The binder covers a face of the target built from two helical stretches and the loop at its start. Phe23, Val30, Ile61 and Met64 give this face a greasy centre, while Asp10, Glu19, Arg59 and Arg60 place charge around it. The target is photosystem II protein PsbQ from Cyanophyceae, possibly a single domain of it. The binder is an antibody Fv with a heavy chain (HC) and a light chain (LC). Residues are numbered sequentially along each chain shown, not by an antibody scheme.

Target sequence: MLRVPGVVADLTTSLTVEEKVAFRRQSIRVMKEQFELATVAAKAQDYAIARDNFFVPGRRIWFMFGGTIKRQSPTLYEPLQSRLNRINTSLGQSRPQQNALMSDLQEVNRLMQQAVTTSDANL

Starting design, heavy then light chain: VH: QVQLQQSGTELVMPGASVKMSCKASGYTFTDYFMHWVKQRPGQGLEWIGSIYPSYDFISHNEKFKGKATLTVDESSSTAYMQLSSLTSEDSAVYFCSRLPDSRSQRAYWGQGTSVTVSS VL: DIVLTQSPAILSVSPGERVSFSCRASQNIFKILHWYQQRTNESPRLIIKYASKSVSGIPSRFSGSGSGTDFTLSINSVESEDIADYYCQQWVYFALTFGGGTKLELK

The predicted pose of the binder on its target:
């Protein structure tokens, strides 16, 4: 189960405001790209590759920035967290339910475009 | 005072398994990643894997998938690593550590657990 | 994975000299890079965090610089107690990685 990760606040004393914003914006784009790659792999039923693209950078980045998304857009955060939790459970199984997994991944990809837009619009 | 206290030296036979511990004190164990790091004699530091105690987040160096199993006991604030199918290549010092990340800018290292795999 | 490449493998300097350690990342890691010192038979210790930030208890002769992919650790006047191995480390997105290390020796 994915939980709300810590906020970027522990980077405050180490990075300038500009650097923190750039890091967050890049990170959310990397997360979106990795979920898209997971979707392509899952569509081909290559669940090993889907797991790798979803879990490694996606879970790490969500751990870092999920709290920021929650603060900046609660209405985006809740459905995104819900779908990510369902995908996490599904890809943890040996044989995911293909149609449900694909539906969740497609919705995450749509929501991630909004996350990029929200991140770009905020400091 | 943050401390990571590791279990003692292990002398084991090839093919066996070993399980070592890292007891944390002085901080909220479930709020931070615990990392495991291998160092062979005269060699550099090699990341094995990481575990976040308060939820199902384990990440492994691909090299150590199937070799190392990471677990925690939240009630005793103790992290464990089990190494399986030991060979001479597994002879090393193994550290647990808490390293800088998005929640912390501080580092703490255990004293290391030495494992010697004899033939 | 993000590869950290440290160079050189060995630095031999006289006491009092300035020395620099290089760490190069295969991808942009901003300033999210940390430096560790490990003396013989000891655990590593953090000496520079976030590329350039000081750590309490570390002598001021240690400094760090860089961002993006090129990072440098410097000791402006090497002392005998600085004989150790030095490692850079990152964990931004992917696997946590250490550089291969640089051994500091005194002539």
């Amino acid at each position: 189960m994915l939980r709300v990760p810590g906020v970027v606040a522990d980077l405050t004393t180490s990075l300038t405001v500009e650097e923190k914003v750039a890091f967050r914006r890049q990170s959310i784009r990397v997360m979106k790209e990795q979920f898209e790659l997971a979707t392509v792999a899952a569509k081909a039923q290559d669940y090993a590759i889907a797991r790798d693209n979803f879990f490694v950078p996606g879970r790490r980045i969500w751990f870092m920035f999920g709290g920021t998304i929650k603060r900046q857009s609660p209405t985006l955060y809740e459905p995104l967290q819900s779908r990510l939790n369902r995908i996490n459970t599904s890809l943890g199984q040996s044989r995911p339910q293909q149609n449900a997994l694909m539906s969740d991944l497609q919705e995450v990809n749509r929501l991630m475009q909004q996350a990029v837009t929200t991140s770009d619009a905020n400091l | 005072q943050v401390q990571l206290q590791q279990s003692g030296t292990e002398l084991v036979m090839p093919g066996a398994s070993v399980k070592m511990s890292c007891k944390a004190s002085g901080y909220t164990f479930t709020d931070y990643f615990m990392h495991w790091v291998k160092q062979r004699p005269g060699q550099g530091l090699e990341w094995i894997g990481s575990i976040y105690p308060s939820y199902d987040f384990i990440s492994h160096n691909e090299k150590f998938k199937g070799k190392a199993t990471l677990t925690v006991d939240e009630s005793s604030s103790t992290a464990y690593m089990q190494l399986s199918s030991l060979t001479s290549e597994d002879s090393a010092v193994y550290f647990c550590s808490r390293l800088p990340d998005s929640r912390s800018q501080r580092a703490y290292w255990g004293q290391g657990t030495s494992v010697t795999v004899s033939s | 994975d993000i590869v950290l490449t440290q160079s050189p493998a060995i630095l031999s300097v006289s006491p009092g000299e300035r020395v620099s350690f290089s760490c190069r990342a295969s991808q942009n890691i901003f300033k999210i890079l940390h430096w560790y010192q490990q003396r013989t038979n000891e655990s590593p210790r953090l000496i520079i965090k976030y590329a350039s930030k000081s750590v309490s208890g570390i002598p001021s002769r240690f400094s760090g610089s860089g961002s993006g992919t090129d990072f440098t650790l410097s000791i402006n006047s090497v002392e005998s107690e600085d004989i150790a191995d030095y490692y850079c480390q990152q964990w931004v997105y992917f696997a946590l990685t250490f550089g291969g290390g640089t051994k500091l020796e005194l002539k």

Everything below, structures and mutation effects alike, is inferred by a computer model; nothing has been measured.

In the starting model, HC Phe33 and HC Tyr52 pack on the target's Phe63, and HC Phe57 lies on Arg59 and Arg60. On the light chain, Tyr93 reaches into the greasy centre, Trp91 packs on Arg60, and Lys31 forms a salt bridge with Glu19.

## Trial 1: HC Phe57Tyr

The mutation is HC Phe57Tyr, in the second heavy-chain loop (CDR-H2). The old phenylalanine packs on the target's Arg59 and Arg60.

My guess is that HC Phe57Tyr strengthens binding, as far as the model can predict, and it is carried forward. Tyr57 now packs on the target's Asp52, Phe55 and Val56, and its side chain hydrogen-bonds to the backbone of Asp52. Elsewhere, HC Asp31 gains a salt bridge with the target's Arg3. A likely reason is that tyrosine keeps the aromatic ring and adds a hydroxyl that can hydrogen-bond.

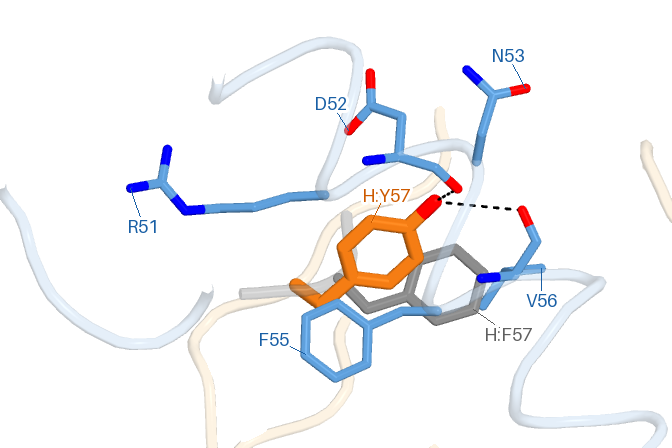
Close-up of HC Phe57Tyr near the target's Asp52, Phe55 and Val56, with the old side chain in gray, the new one in orange and target residues in blue. Dashes in these pictures mark polar contacts in a single prediction; some don't hold up in repeat predictions, and the text doesn't count them.

## Trial 2: HC Asp101Ser with LC Phe30Gln

Two mutations come together: HC Asp101Ser in CDR-H3 and LC Phe30Gln in CDR-L1. Asp101 makes only slight contact with the target's Arg60, whereas Phe30 packs on Ala22, Phe23 and Gln26.

With HC Asp101Ser and LC Phe30Gln, the binder is expected to bind far less tightly, so neither is kept. The model does not place the altered interface with confidence, and no new contacts can be read from it. Swapping a greasy ring for a polar side chain beside Phe23 may contribute, but the pair does not show which mutation matters.

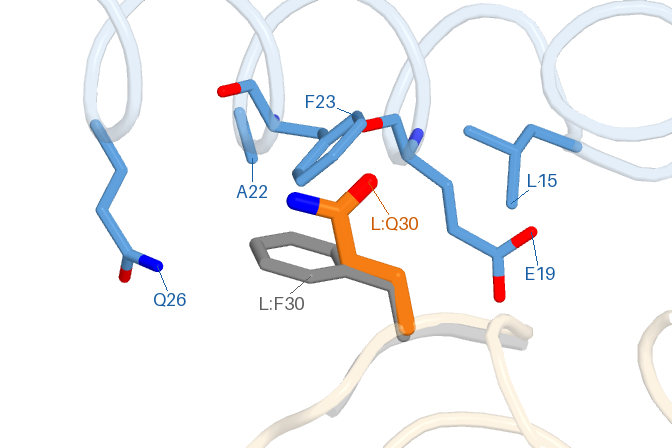
Close-up of LC Phe30Gln near the target's Ala22, Phe23 and Gln26.

## Trial 3: LC Tyr93Leu

The mutation is LC Tyr93Leu, in CDR-L3. Tyr93 packs on the target's Phe23, Ser27, Val30, Pro57 and Ile61. Its side chain hydrogen-bonds to Gln26 and Ser27, and its backbone to Arg60.

In simulations of the complex with the target, the LC Tyr93Leu variant binds far less favorably than the best design so far, which stands. The new interface is not confidently placed, so leucine's contacts remain unknown. Leucine is greasy enough for this pocket but cannot make the side-chain hydrogen bonds, which is a plausible cause.

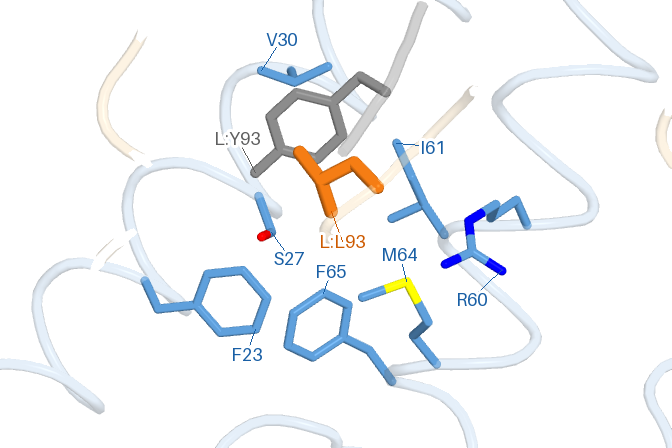
Close-up of LC Tyr93Leu near the target's Phe23, Ser27, Val30 and Ile61.

## Trial 4: HC Phe33Trp

The mutation is HC Phe33Trp, in CDR-H1. Phe33 packs on the target's Val56 and Arg60.

Here's my read on HC Phe33Trp: probably a loss in predicted affinity, plain but not extreme, and the phenylalanine stays. Trp33 packs on the same two target residues. The differences appear next door, where HC Tyr57 gives up Val56 and its hydrogen bond to the backbone of Asp52, and instead meets the target's Phe63 and Asn88. The larger tryptophan may be disturbing its neighbor.

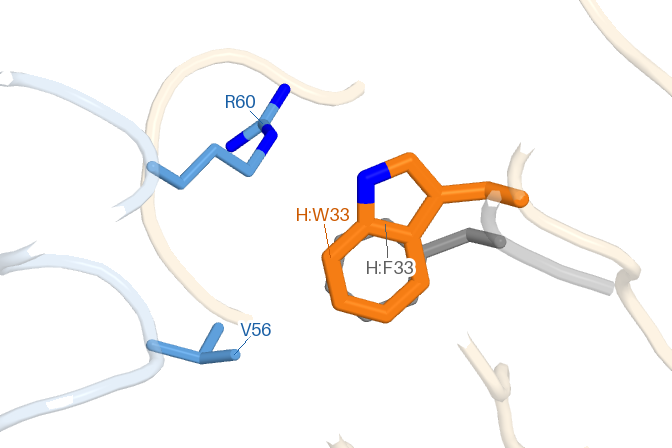
Close-up of HC Phe33Trp near the target's Val56 and Arg60.

## Trial 5: HC Gln105Ala

The mutation is HC Gln105Ala, in CDR-H3. In the best design so far, Gln105 packs on the target's Asp10; the hydrogen bonds it made in the starting model are no longer seen.

All told, the HC Gln105Ala variant is predicted to bind the target more strongly, and Ala105 is carried forward. Alanine still packs on Asp10, and nearby HC Ser102 gains a backbone-to-backbone hydrogen bond with the target's Val8. Perhaps the smaller side chain lets this loop settle more easily against the target.

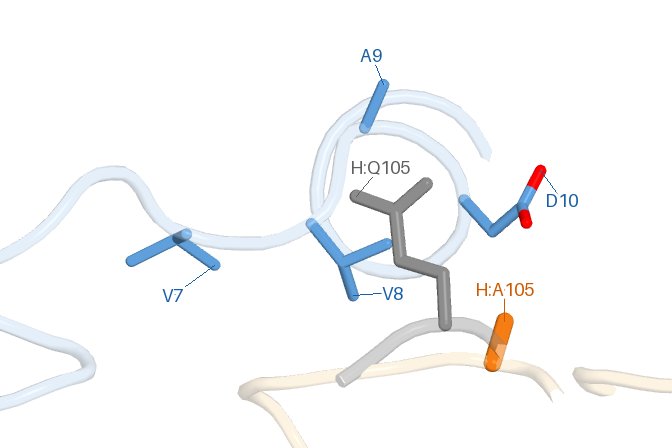
Close-up of HC Gln105Ala near the target's Val8 and Asp10.

## Trial 6: HC Ala105Val with LC Tyr93Thr

The mutations are HC Ala105Val and LC Tyr93Thr. Ala105 packs on the target's Asp10. Tyr93 packs on Phe23, Ser27, Val30 and Ile61, with side-chain hydrogen bonds to Gln26 and Ser27.

My guess is that HC Ala105Val with LC Tyr93Thr weakens binding by a large margin, going by the prediction, and both are dropped. No trustworthy arrangement of the new side chains emerges. Threonine can hydrogen-bond but lacks tyrosine's ring and reach, which may matter; the part played by Val105 cannot be separated.

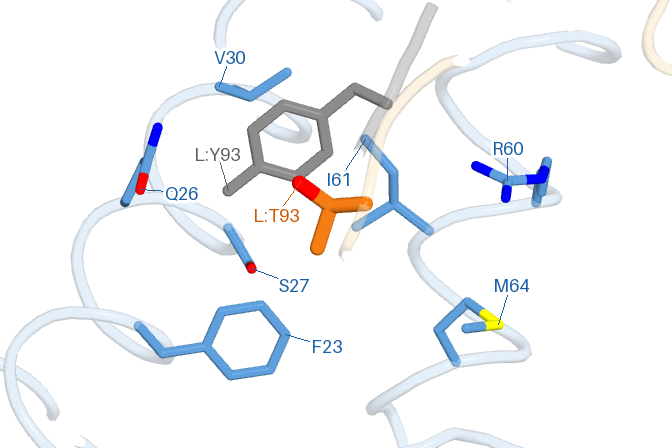
Close-up of LC Tyr93Thr near the target's Phe23, Gln26, Ser27 and Ile61.

## Trial 7: HC Tyr57Phe with LC Tyr93Leu

The mutations are HC Tyr57Phe and LC Tyr93Leu. HC Tyr57 packs on the target's Asp52, Phe55 and Val56, and LC Tyr93 holds the packing and hydrogen bonds described in the previous trial.

With HC Tyr57Phe and LC Tyr93Leu, the binder is expected to bind far less tightly, and the best design so far is unchanged. The model is again unsure of the interface, so the new contacts cannot be described. Both mutations remove a hydroxyl, but Tyr93Leu also had a large predicted cost by itself, so this pair says little about HC Phe57.

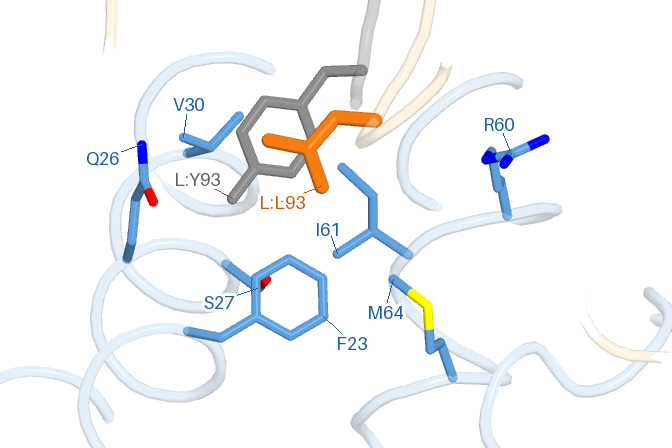
Close-up of LC Tyr93Leu near the target's Phe23, Gln26, Ser27 and Ile61.

## Trial 8: LC Trp91Phe

The mutation is LC Trp91Phe, in CDR-L3. Trp91 packs on the target's Arg60 and also hydrogen-bonds to it through its own backbone.

In simulations of the complex with the target, the LC Trp91Phe variant binds far less favorably than the best design so far, and Trp91 is retained. Phe91 loses Arg60 and has only a faint contact with Leu11. The whole pose shifts: HC Ser102 loses its bond with Val8, and HC Tyr57 moves from Phe55 to Arg59 and Phe63. The smaller ring may simply offer too little surface to hold Arg60.

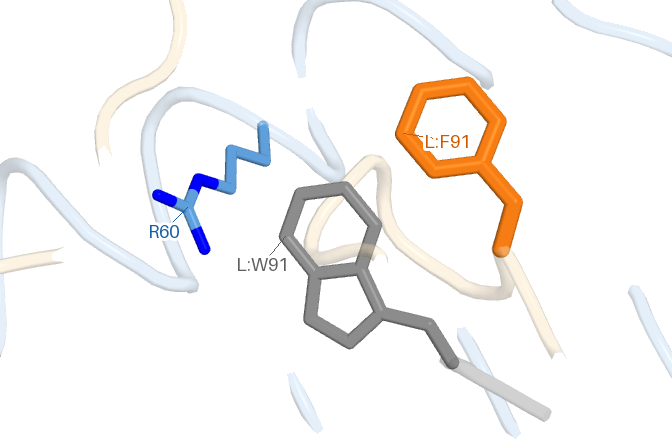
Close-up of LC Trp91Phe near the target's Arg60.

## Trial 9: LC Ile32Leu with LC Tyr50Val

The mutations are LC Ile32Leu in CDR-L1 and LC Tyr50Val in CDR-L2. Ile32 packs on the target's Leu11 and Phe23, and Tyr50 on Asp10 and Leu11.

Here's my read on LC Ile32Leu with LC Tyr50Val: probably a large loss in predicted affinity, so neither goes forward. Leu32 packs on Asp10, Leu11, Thr12 and Leu15 but no longer on Phe23, while Val50 packs on Leu11 and Ser14. The pose shifts, and HC Ala105 comes away from Asp10. Losing the aromatic ring at position 50 could be part of the cause, though the pair cannot settle it.

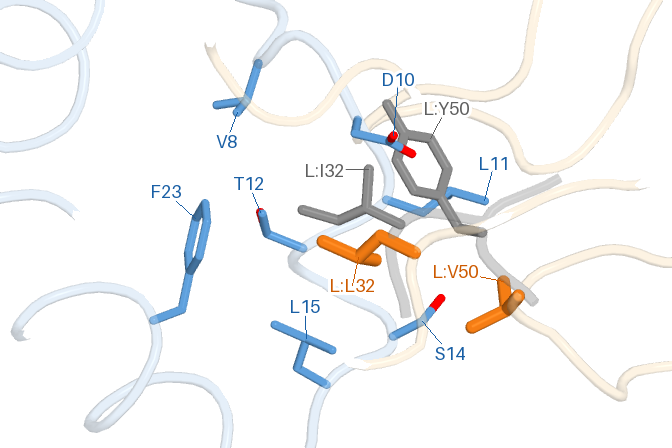
Close-up of LC Ile32Leu and LC Tyr50Val near the target's Asp10, Leu11 and Phe23.

## Trial 10: LC Val92Ser

The mutation is LC Val92Ser, in CDR-L3. Val92's listed contact is a hydrogen bond from its backbone to the target's Arg60.

All told, the LC Val92Ser variant is predicted to bind the target much more weakly, and valine stays. Ser92 only grazes Phe23 and Met64, and the backbone bond to Arg60 is gone. HC Ser102 also loses its bond with Val8, and HC Ala105 its packing on Asp10. A small polar side chain probably suits these greasy neighbors less well than valine.

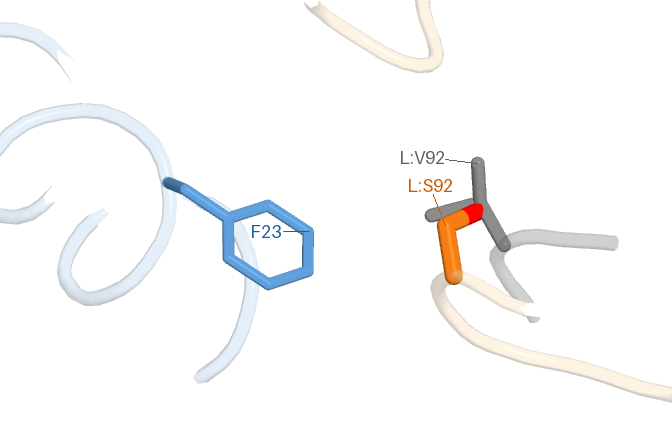
Close-up of LC Val92Ser near the target's Phe23.

## Trial 11: HC Tyr57Phe with LC Tyr93Ile

The mutations are HC Tyr57Phe and LC Tyr93Ile. HC Tyr57 packs on the target's Asp52, Phe55 and Val56; LC Tyr93 packs on Phe23, Ser27, Val30 and Ile61 and hydrogen-bonds to Gln26 and Ser27.

My guess is that HC Tyr57Phe with LC Tyr93Ile weakens binding greatly in the model's terms, and both are set aside. Ile93 keeps Ser27, Val30, Ile61 and the backbone bond to Arg60, but loses Phe23 and every side-chain hydrogen bond. Phe57 turns to Arg59 and Phe63. Isoleucine's inability to hydrogen-bond through its side chain is a reasonable suspect, with the share due to Phe57 unresolved.

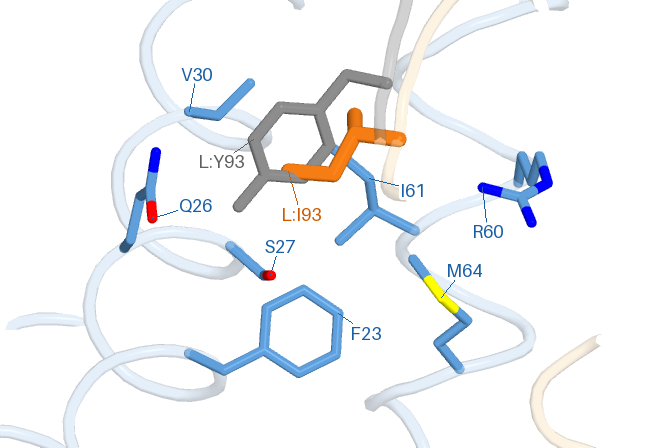
Close-up of LC Tyr93Ile near the target's Phe23, Gln26, Ser27 and Val30.

## Trial 12: LC Tyr50Asn with LC Tyr93Gln

The mutations are LC Tyr50Asn and LC Tyr93Gln. Tyr50 packs on the target's Asp10 and Leu11, and Tyr93 has the same contacts as in the previous trial.

With LC Tyr50Asn and LC Tyr93Gln, the binder is expected to bind far less tightly, and both tyrosines remain. Asn50 hydrogen-bonds to the backbone of Asp10 and packs on Leu11. Gln93 keeps a hydrogen bond to Ser27 and the backbone bond to Arg60, but its greasy packing disappears. LC Lys49 also loses its salt bridge with Asp10. Polar groups without aromatic rings may be a poor exchange here, though the two positions are not separated.

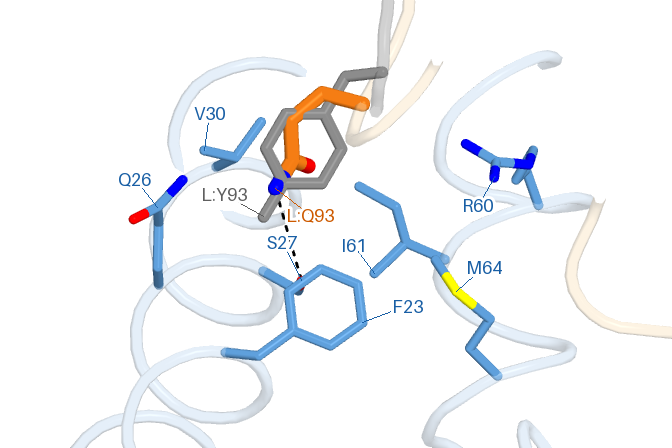
Close-up of LC Tyr93Gln near the target's Phe23, Ser27, Val30 and Ile61.

## Trial 13: HC Tyr57Leu

The mutation is HC Tyr57Leu, in CDR-H2. Tyr57 packs on the target's Asp52, Phe55 and Val56.

In simulations of the complex with the target, the HC Tyr57Leu variant binds far less favorably than the best design so far, which keeps its tyrosine. Leu57 packs only on Arg59, and HC Ser102 loses its bond with Val8. Leucine is greasy but has no aromatic ring to set against Phe55, which may explain the loss.

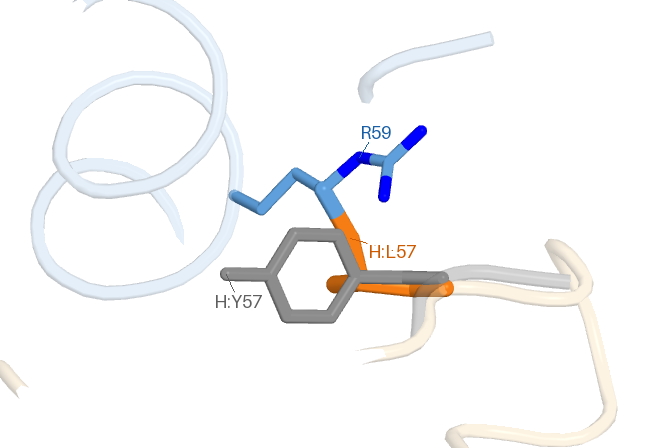
Close-up of HC Tyr57Leu near the target's Arg59.

## Trial 14: HC Phe33Asp with HC Tyr57His

The mutations are HC Phe33Asp and HC Tyr57His. In the best design so far, Phe33 has only a marginal contact with the target's Arg60, and Tyr57 packs on Asp52, Phe55 and Val56.

Here's my read on HC Phe33Asp with HC Tyr57His: probably a gain in predicted affinity, and both are carried forward. Asp33 forms a salt bridge with the target's Arg59, and His57 still packs on Phe55. HC Tyr52 now packs on Arg59 as well. The opposite charges of Asp33 and Arg59 offer a natural explanation, but the mutations were not tried separately.

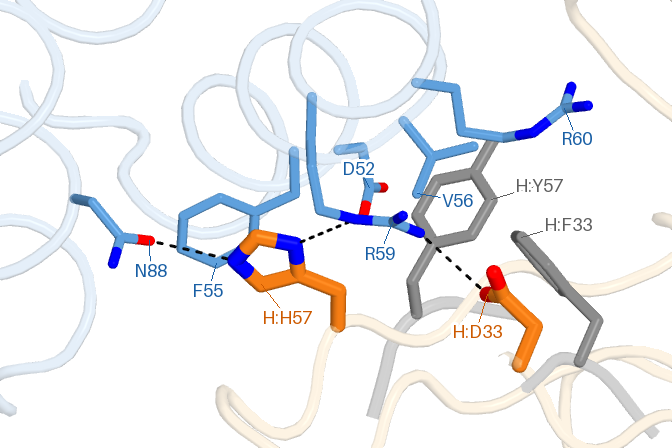
Close-up of HC Phe33Asp and HC Tyr57His near the target's Phe55 and Arg59.

## The final design

The overall best is the design from trial 14, with HC Asp33, His57 and Ala105 in place of the original Phe33, Phe57 and Gln105. It is predicted to bind far more strongly than the starting design.

Final design, heavy then light chain: VH: QVQLQQSGTELVMPGASVKMSCKASGYTFTDYDMHWVKQRPGQGLEWIGSIYPSYDHISHNEKFKGKATLTVDESSSTAYMQLSSLTSEDSAVYFCSRLPDSRSARAYWGQGTSVTVSS VL: DIVLTQSPAILSVSPGERVSFSCRASQNIFKILHWYQQRTNESPRLIIKYASKSVSGIPSRFSGSGSGTDFTLSINSVESEDIADYYCQQWVYFALTFGGGTKLELK

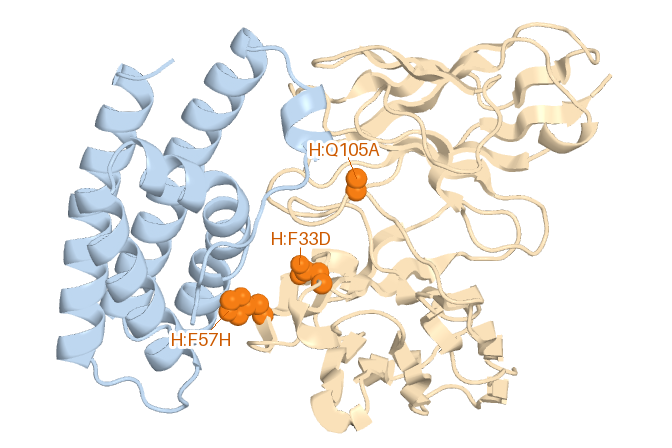
The whole final complex, with the target in pale blue, the binder in pale orange and the side chains that differ from the start shown as orange spheres.

## What this target wants from a binder

The predictions favor a light chain that anchors the interface through CDR-L3. Position 93 wants tyrosine, which combines a ring for Phe23, Val30 and Ile61 with hydrogen bonds to Gln26 and Ser27. Leucine alone had a large predicted cost, and threonine, isoleucine and glutamine fared no better in pairs. Position 91 wants tryptophan against Arg60, since even phenylalanine falls short, and position 92 favors valine over serine.

On the heavy chain, position 57 favors an aromatic side chain that can also hydrogen-bond. Tyrosine improves on the original phenylalanine, leucine does poorly, and histidine is accepted alongside Asp33. At position 33, extra bulk is best avoided, while a negative charge facing Arg59 looks promising, if unproven on its own. Position 105 favors small alanine over glutamine; valine was tried only beside a change at LC position 93, so it remains open.

LC Phe30, Ile32 and Tyr50 all touch the target, but were changed only in pairs, so caution is the fair lesson. LC Lys31 and Lys49 pair with Glu19 and Asp10, a sensible match of charge that no trial tested directly.